Researcher: The target is cysteine desulfurase from Aerococcus christensenii, possibly one domain of it: MAFQATAQLKGSPRRYRVHPECKAFTLRDYGFLVTKKGNFEYNQLVKAAITDQKGVYLKMAVDQDVHKLQMTVTNQKGLVALDVYHGKGMEGIAAQLDFIFKDMEERHVLQEVTD

The starting design is a 74-residue minibinder: MSELIREAERVLRALRRRARRLRGSRGRKRRRELEQFIRWYARVIHRLRREPSPEIEALLQFLMAQAASRYLRQ

Co-folded model of the target and the binder:
Amino acid sequence: MAFQATAQLKGSPRRYRVHPECKAFTLRDYGFLVTKKGNFEYNQLVKAAITDQKGVYLKMAVDQDVHKLQMTVTNQKGLVALDVYHGKGMEGIAAQLDFIFKDMEERHVLQEVTD
Amino acid sequence: MSELIREAERVLRALRRRARRLRGSRGRKRRRELEQFIRWYARVIHRLRREPSPEIEALLQFLMAQAASRYLRQ
């Protein structure tokens, strides 16, 4: 998966860029971790239901210049990109992702691309 | 509403105690996951206080159950 100027989760109608005001400290304060290559990575477990033993992982990365990004939702093993917006029984996960993306926009991590 | 927030704060304190017990290099990935959960959980509590809504209340209740089942079990 390559860093690009915009990114979008599989199946989502919403496309995002790194917020124009986002800096390295913005990412660190939000909870991104710096990799040895100097990139920033974020990984958050999201569960579908209380009885869900596994859940899914929201994974996001921003390049070292805080300009390009990538994002995906994966299963527990981290190898398969999931479409939670069209999966049966995944409405709870999708709603939680919507809350997280809204929070990231409010914190100036992401900005939705509306054009 | 305030009863939910009081219980949520009790759970937050328990989560923080759990994270402190995971200090050291052993289980670093597990600790990072818990710390990320705590950050998110606390944000949801603060959002519920400022902008109460049934949707945020339901999310907080779900996260409390997740904390109990995934992070606070023995």
């Amino acid at each position: 998966m390559a860093f690009q100027a915009t990114a979008q989760l599989k199946g989502s109608p919403r496309r995002y860029r790194v917020h124009p005001e986002c800096k390295a400290f913005t990412l660190r304060d939000y909870g991104f971790l710096v990799t040895k290559k100097g990139n920033f990575e974020y990984n958050q477990l999201v569960k579908a239901a209380i009885t869900d033993q596994k859940g899914v992982y929201l994974k996001m990365a921003v390049d070292q210049d805080v300009h390009k990004l990538q994002m995906t939702v994966t299963n527990q093993k981290g190898l398969v990109a999931l479409d939670v917006y069209h999966g049966k029984g995944m409405e709870g996960i999708a709603a939680q992702l919507d809350f997280i993306f809204k929070d990231m926009e409010e914190r100036h991590v992401l900005q939705e691309v509306t054009d | 509403m305030s009863e939910l927030i009081r219980e949520a704060e009790r759970v937050l304190r328990a989560l923080r105690r759990r994270a402190r017990r995971l200090r050291g290099s052993r289980g670093r990935k597990r600790r990072r996951e818990l710390e990320q959960f705590i950050r998110w959980y606390a944000r949801v509590i603060h959002r519920l206080r400022r902008e109460p809504s049934p949707e945020i209340e339901a999310l907080l209740q779900f996260l409390m159950a997740q904390a109990a089942s995934r992070y606070l079990r023995q």

How does it sit?

Modeller: Every structure and outcome here is computed, and none is measured. On binder helix 2, E33 and Q36 hydrogen-bond to target Y57 and Y42, W40 lies against target F99 and I100, and R43 and R47 form salt bridges with target D103 and E106. Helix 3 rests I56 and L59 on target F99, then follows the target's strand and loop from L45 to I50. Each trial mutates the best binder so far, the parent.

Researcher: How would you classify Q66V: enhancing, neutral or detrimental?

Modeller: Strongly detrimental to predicted affinity. Binder Q66, on helix 3, lies against target K47, and with valine no reliable complex emerges. A short, branched side chain may lack the reach needed in this particular parent, which stays.

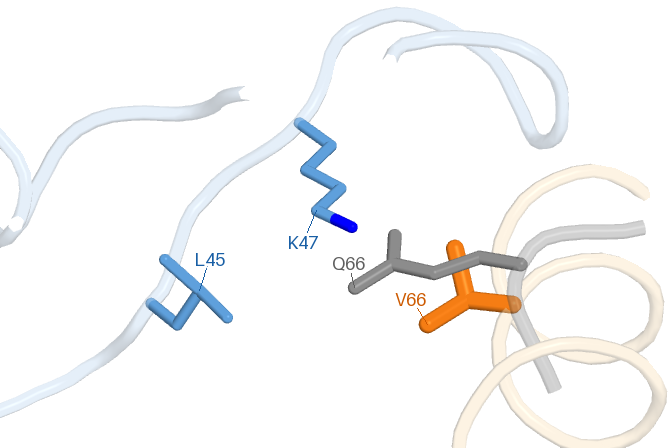
Q66V near target L45 and K47, with the old side chain gray, the new one orange and target residues blue. Throughout, dashed lines are the polar contacts of just the one model drawn; the description keeps to bonds found in a majority of the models.

Researcher: Gain, loss or no change from Q36G, W40F and Q66M?

Modeller: A predicted gain, making this the parent. Binder G36 gives up the hydrogen bond to target Y42. F40 keeps target Q44, F99 and I100 while exchanging D103 for Q96, and M66 reaches target L45 as well as K47. Binder R43 and V44 now meet target F99, though R39 loses its bond to the target's D29 backbone. The smaller ring may let helix 2 settle onto the hydrophobic patch, but no mutation can be credited alone.

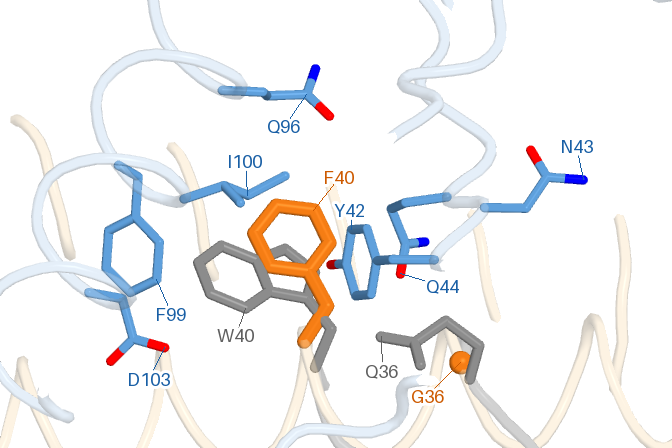
W40F and Q36G among target Y42, Q44, Q96, F99 and I100.

Researcher: Would the binder bind better or worse after R43L?

Modeller: Much worse, by prediction. Binder R43 pairs with target D103 and hydrogen-bonds to the target's Y30 backbone. Leucine can do neither, which may explain why the variant has no convincing placement.

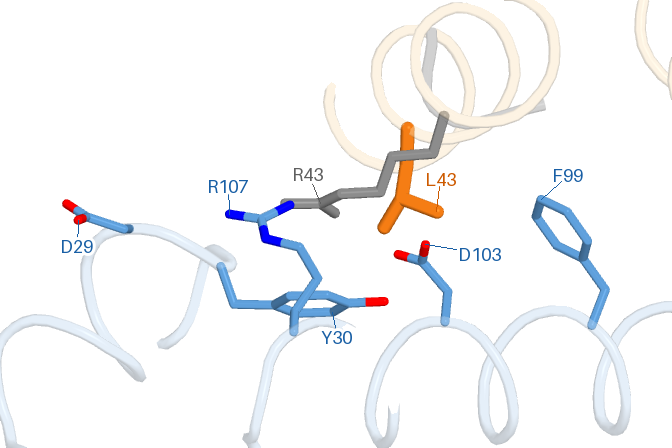
R43L beside target Y30, F99, D103 and R107.

Researcher: Does M66F bring about stronger binding than the parent's?

Modeller: No, predicted binding weakens sharply. Binder M66 fits against target L45 and K47, whereas phenylalanine leaves the docking uncertain. A rigid ring may not fit where flexible methionine does.

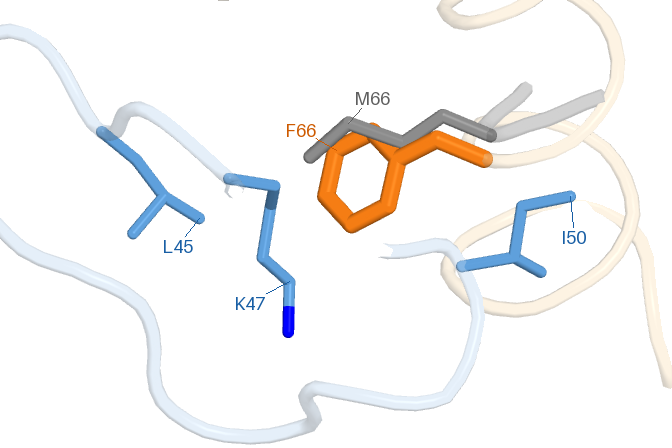
M66F near target L45, K47 and I50.

Researcher: Estimate whether R70H improves, impairs or maintains binding.

Modeller: It likely improves modelled binding, and is carried forward. On helix 3, R70 lies against target L45 and K47, putting two positive charges together. Histidine instead hydrogen-bonds to target K47 and the I50 backbone. Being mostly neutral, it plausibly relieves repulsion too, outweighing the contacts that binder F40, F62 and M66 lose with target Q44, I50 and L45, respectively.

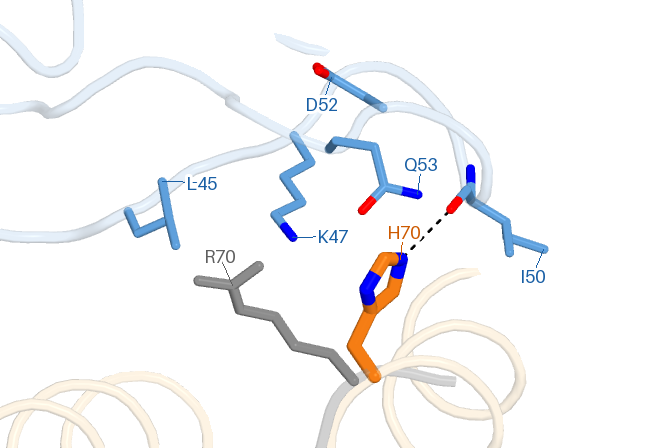
R70H with target L45, K47, I50, D52 and Q53.

Researcher: Is H46N enhancing, neutral or detrimental?

Modeller: Neutral in the prediction, so the parent stays. Binder H46, on helix 2, only grazes target R107, and asparagine finds no lasting partner, so little seems to be at stake.

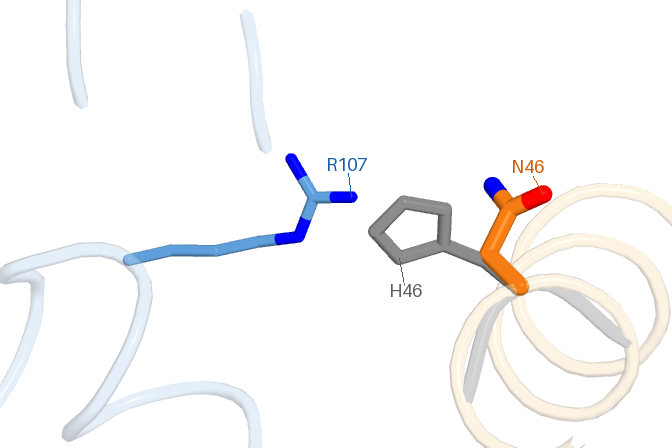
H46N near target R107.

Researcher: Gain, loss or no change from R43F, E51Y and A65F?

Modeller: A large predicted loss, with no dependable complex. Replacing E51 in the binder's loop removes a negative charge near target E106, but F43 cannot form the salt bridge to target D103, and F65 may crowd target I50 where alanine fits. Their effects cannot be separated.

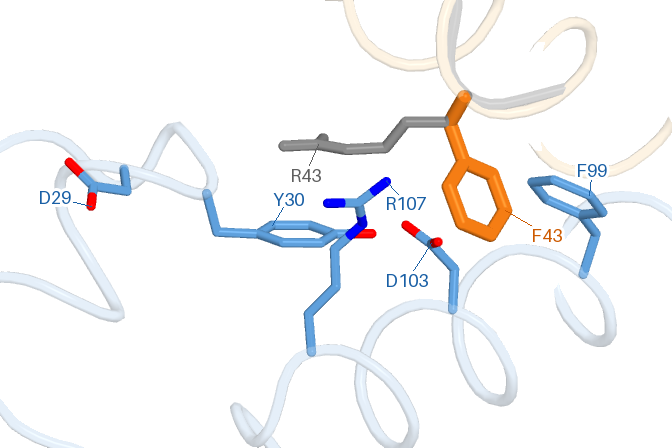
R43F laid onto the parent's pose, near target Y30, D103 and R107.

Researcher: Would binding be better or worse after R32L, F37R and F40M?

Modeller: Far worse, as computed, and the binder's position is unresolved. In the parent, R32 and F37 merely brush target L33 and Q44, while F40 sits against target Q96, F99 and I100. Losing that ring could hurt, as could the new charge at binder position 37.

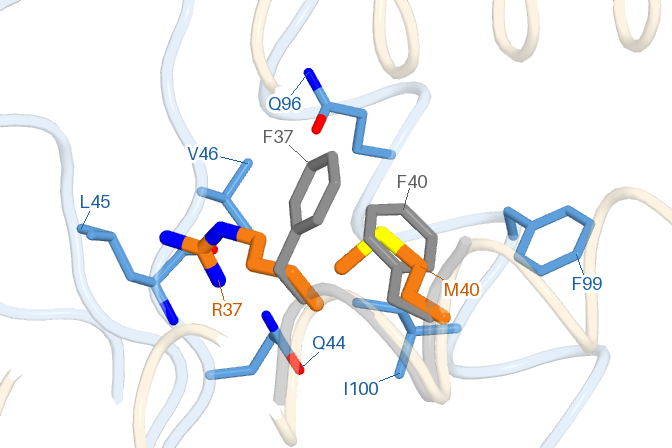
F40M and F37R laid onto the parent's pose, near target Q44, Q96, F99 and I100.

Researcher: Does R47W give stronger binding than the parent's?

Modeller: No; predicted binding roughly matches the parent, which is kept. Binder R47 touches target F99 and forms a salt bridge with E106. Tryptophan spreads over target F99, K102, D103 and E106 and hydrogen-bonds to D103, while binder R43 loses its hold on target Y30. The gains and losses may cancel.

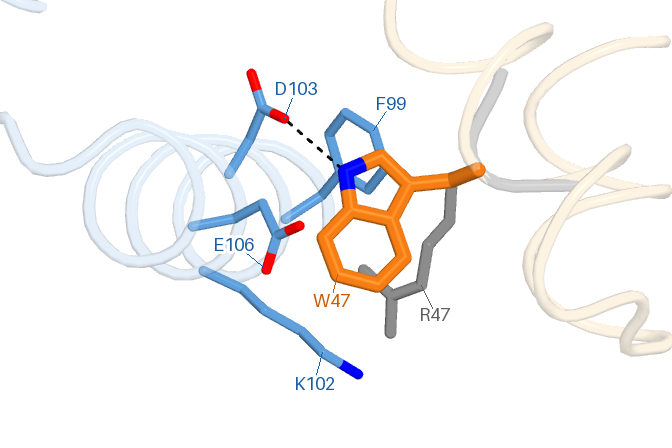
R47W against target F99, K102, D103 and E106.

Researcher: Would you expect R43H to improve, impair or maintain binding?

Modeller: It is expected to impair binding severely, and no trustworthy arrangement appears. Histidine can hydrogen-bond, but it is short and mostly uncharged, so it probably cannot link target D103 and the Y30 backbone as arginine does.

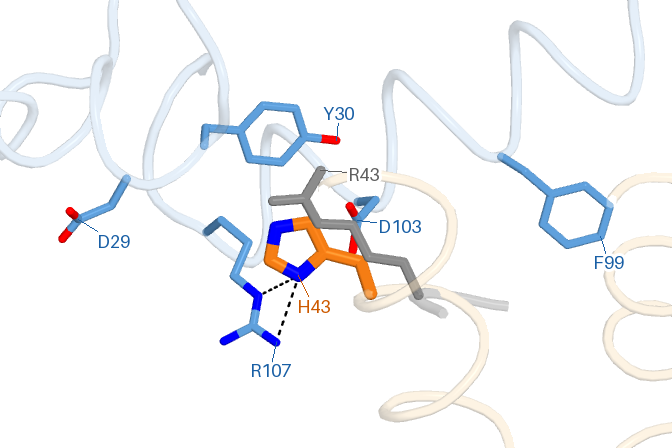
R43H beside target Y30, F99, D103 and R107.

Researcher: Classify Y41K, V44A and P54E together: enhancing, neutral or detrimental?

Modeller: Highly detrimental in the model, which cannot place the binder with confidence. Binder V44 rests on target F99, and alanine would cover less of that ring. Binder Y41 and P54 have no consistent target partners, so contacts do not explain any part they play.

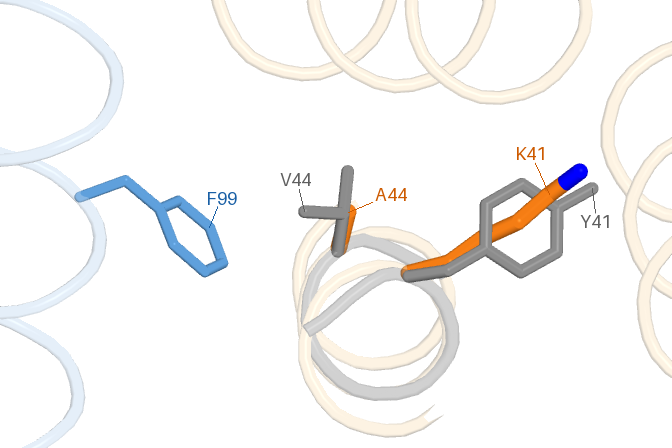
V44A and Y41K laid onto the parent's pose, with target F99.

Researcher: Gain, loss or no change from R39E, R43H and Y71I?

Modeller: A heavy predicted loss, without a credible complex. In the parent, R39 lies on target G31 and Y71 skims target L45. R43H is already very damaging alone, so this trial says little about the other mutations.

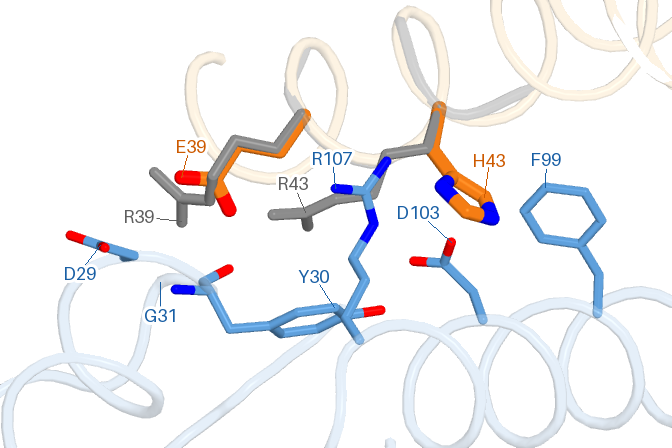
R43H and R39E laid onto the parent's pose, near target D29, Y30, G31 and D103.

Researcher: Better or worse after R47N, F62Y and M66R?

Modeller: Much worse, the prediction says, and the docking becomes unreliable. N47 cannot keep the salt bridge to target E106, Y62 adds a hydroxyl to the ring that meets target A49, and R66 would put positive charge beside target K47. Any of these might contribute.

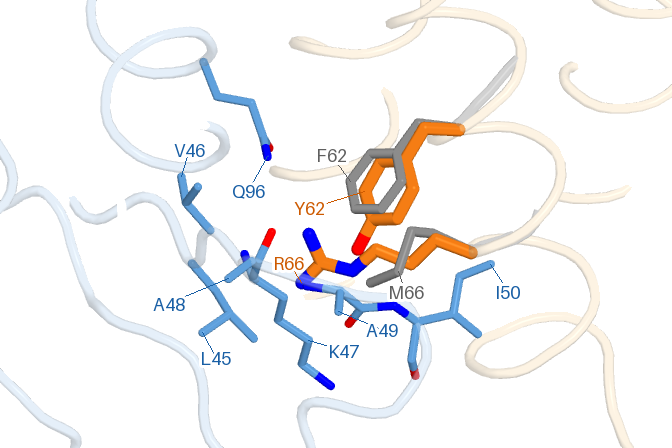
F62Y and M66R laid onto the parent's pose, near target K47, A49 and I50.

Researcher: Do R39H, R43W and Y71M bring about stronger binding?

Modeller: No, modelled binding weakens greatly, leaving no clear placement. The parent's contact with target G31 and light touch on L45 may change, but the likelier cause is binder position 43, where tryptophan offers bulk and no charge for target D103.

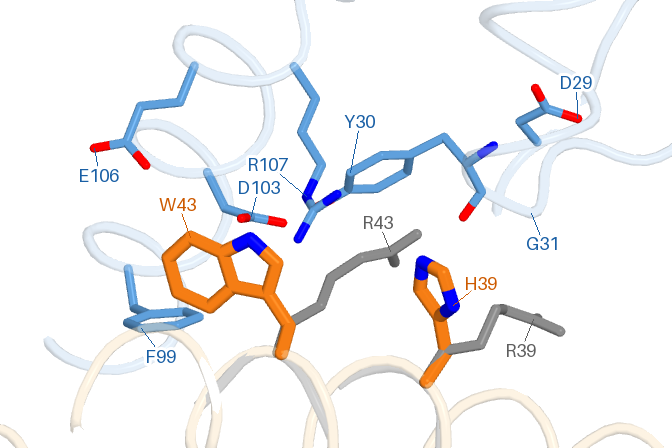
R43W and R39H laid onto the parent's pose, near target Y30, G31, D103 and R107.

Researcher: Estimate whether K29E, E33K and R43Y improve, impair or maintain binding.

Modeller: They likely impair it badly; no firm complex is predicted. On helix 2, K29 grazes target Q76 and E33 hydrogen-bonds to target Y57. Reversing their charges may disturb that end of the interface, while tyrosine forfeits the salt bridge to target D103.

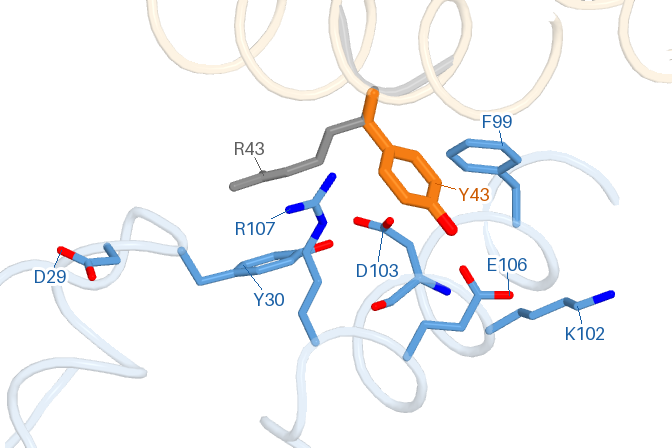
R43Y laid onto the parent's pose, near target Y30, F99, D103 and R107.

Researcher: Are R43K, V44G and F62E enhancing, neutral or detrimental?

Modeller: Very detrimental to predicted affinity, with the binder's position in doubt. Lysine keeps the charge facing target D103 but has less reach. Glycine removes a side chain from target F99 and may loosen helix 2, and glutamate replaces the ring on target A49 with a charge. Whether lysine alone would serve remains open.

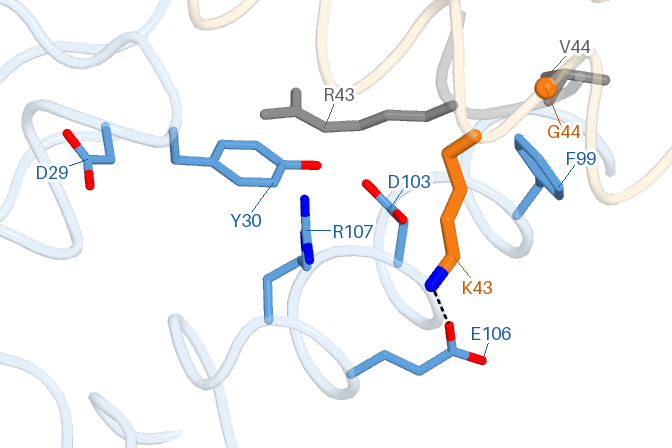
R43K and V44G near target Y30, F99 and D103.

Researcher: Gain, loss or no change from E33D, M66V and S69Y?

Modeller: A computed gain, and all three pass into the parent. The shorter D33 keeps the hydrogen bond to target Y57 and nestles against it and L45, while binder K29 gains hydrogen bonds to target Y57 and Q76. On helix 3, S69 hardly reaches target I50, but tyrosine covers both I50 and T51. V66 largely withdraws from target K47 and I50. Since Q66V hurts the starting design, valine may be tolerable here because binder Y69 and H70 now hold that loop, though no mutation is isolated.

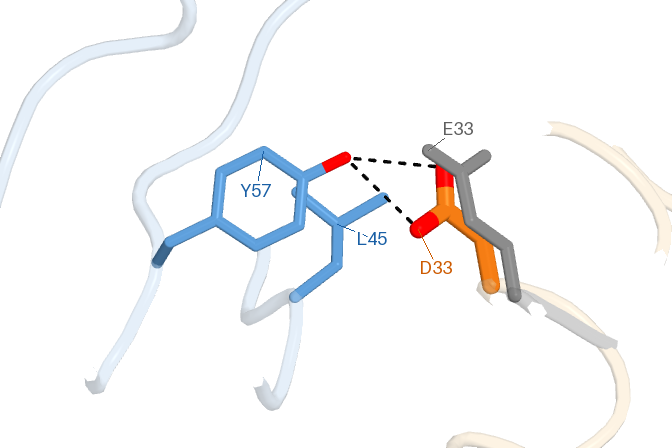
E33D beside target L45 and Y57.

Researcher: Would the binder do better or worse with F37R alone?

Modeller: Far worse, by prediction. Binder F37 only brushes target Q44. Arginine adds a hydrogen bond to the target's L45 backbone, while binder K29 loses its bond to target Q76. These contacts do not explain so large a drop; perhaps phenylalanine supports the binder's own fold.

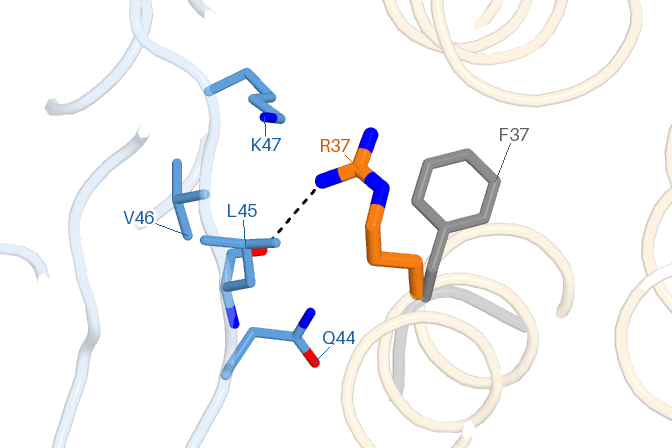
F37R near target Q44, L45, V46 and K47.

Researcher: Does V11I bring about stronger binding than the parent's?

Modeller: No; expected binding is about the same, and the parent stays. On helix 1, neither side chain keeps contact with the target. A hydrogen bond appears between the binder's G36 backbone and target Q44, without evident benefit.

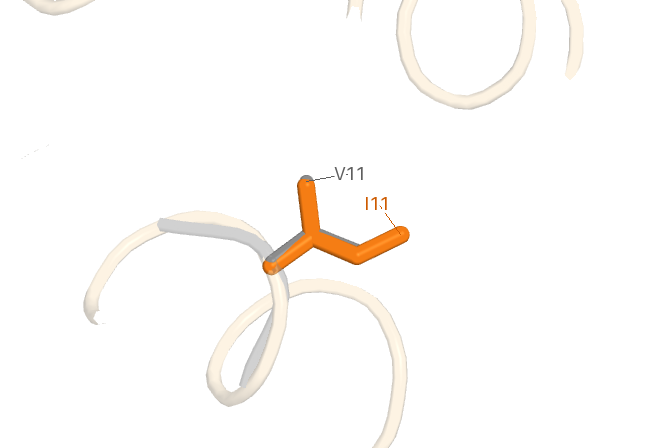
V11I, with no target residue close enough to draw.

Researcher: Which design is best overall?

Modeller: The one carrying E33D, Q36G, W40F, Q66V, S69Y and R70H, predicted to bind far better than the start through a confidently modelled interface: MSELIREAERVLRALRRRARRLRGSRGRKRRRDLEGFIRFYARVIHRLRREPSPEIEALLQFLMAVAAYHYLRQ

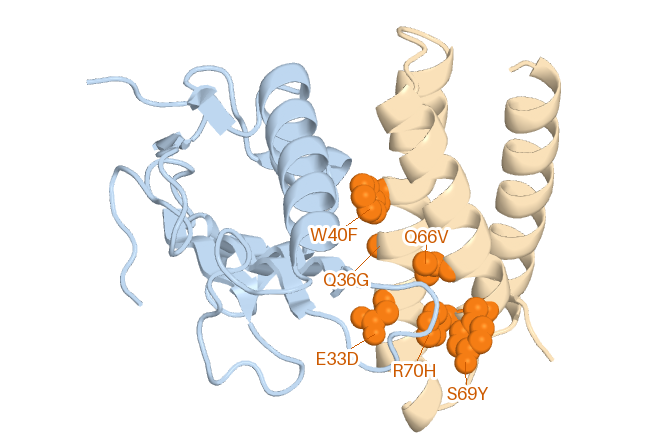
The final complex, with the target pale blue, the binder pale orange and side chains that differ from the start as orange spheres.

Researcher: What does this target want from a binder?

Modeller: The predictions favor a hydrophobic centre, with binder F40, V44, I56 and L59 around target F99. Beside it they favor arginine at binder position 43, reaching target D103 and the Y30 backbone. Binder R47 and R50 pair with target E106, although tryptophan does about as well at 47.

At one edge, binder K29 and D33 supply hydrogen bonds to target Y57. Along the target's K47 to Q53 loop, the favored arrangement has binder F62, a small A65 and an aromatic Y69 around target I50, with histidine at 70 bonding to the loop's backbone.

The predictions argue against replacing binder R43: leucine and histidine each fare badly alone, as does every combination that removes it. They also disfavor arginine at binder position 37, phenylalanine at 66 and, more tentatively, positive charge beside target K47. Valine at 66 appears acceptable only with other changes to support it.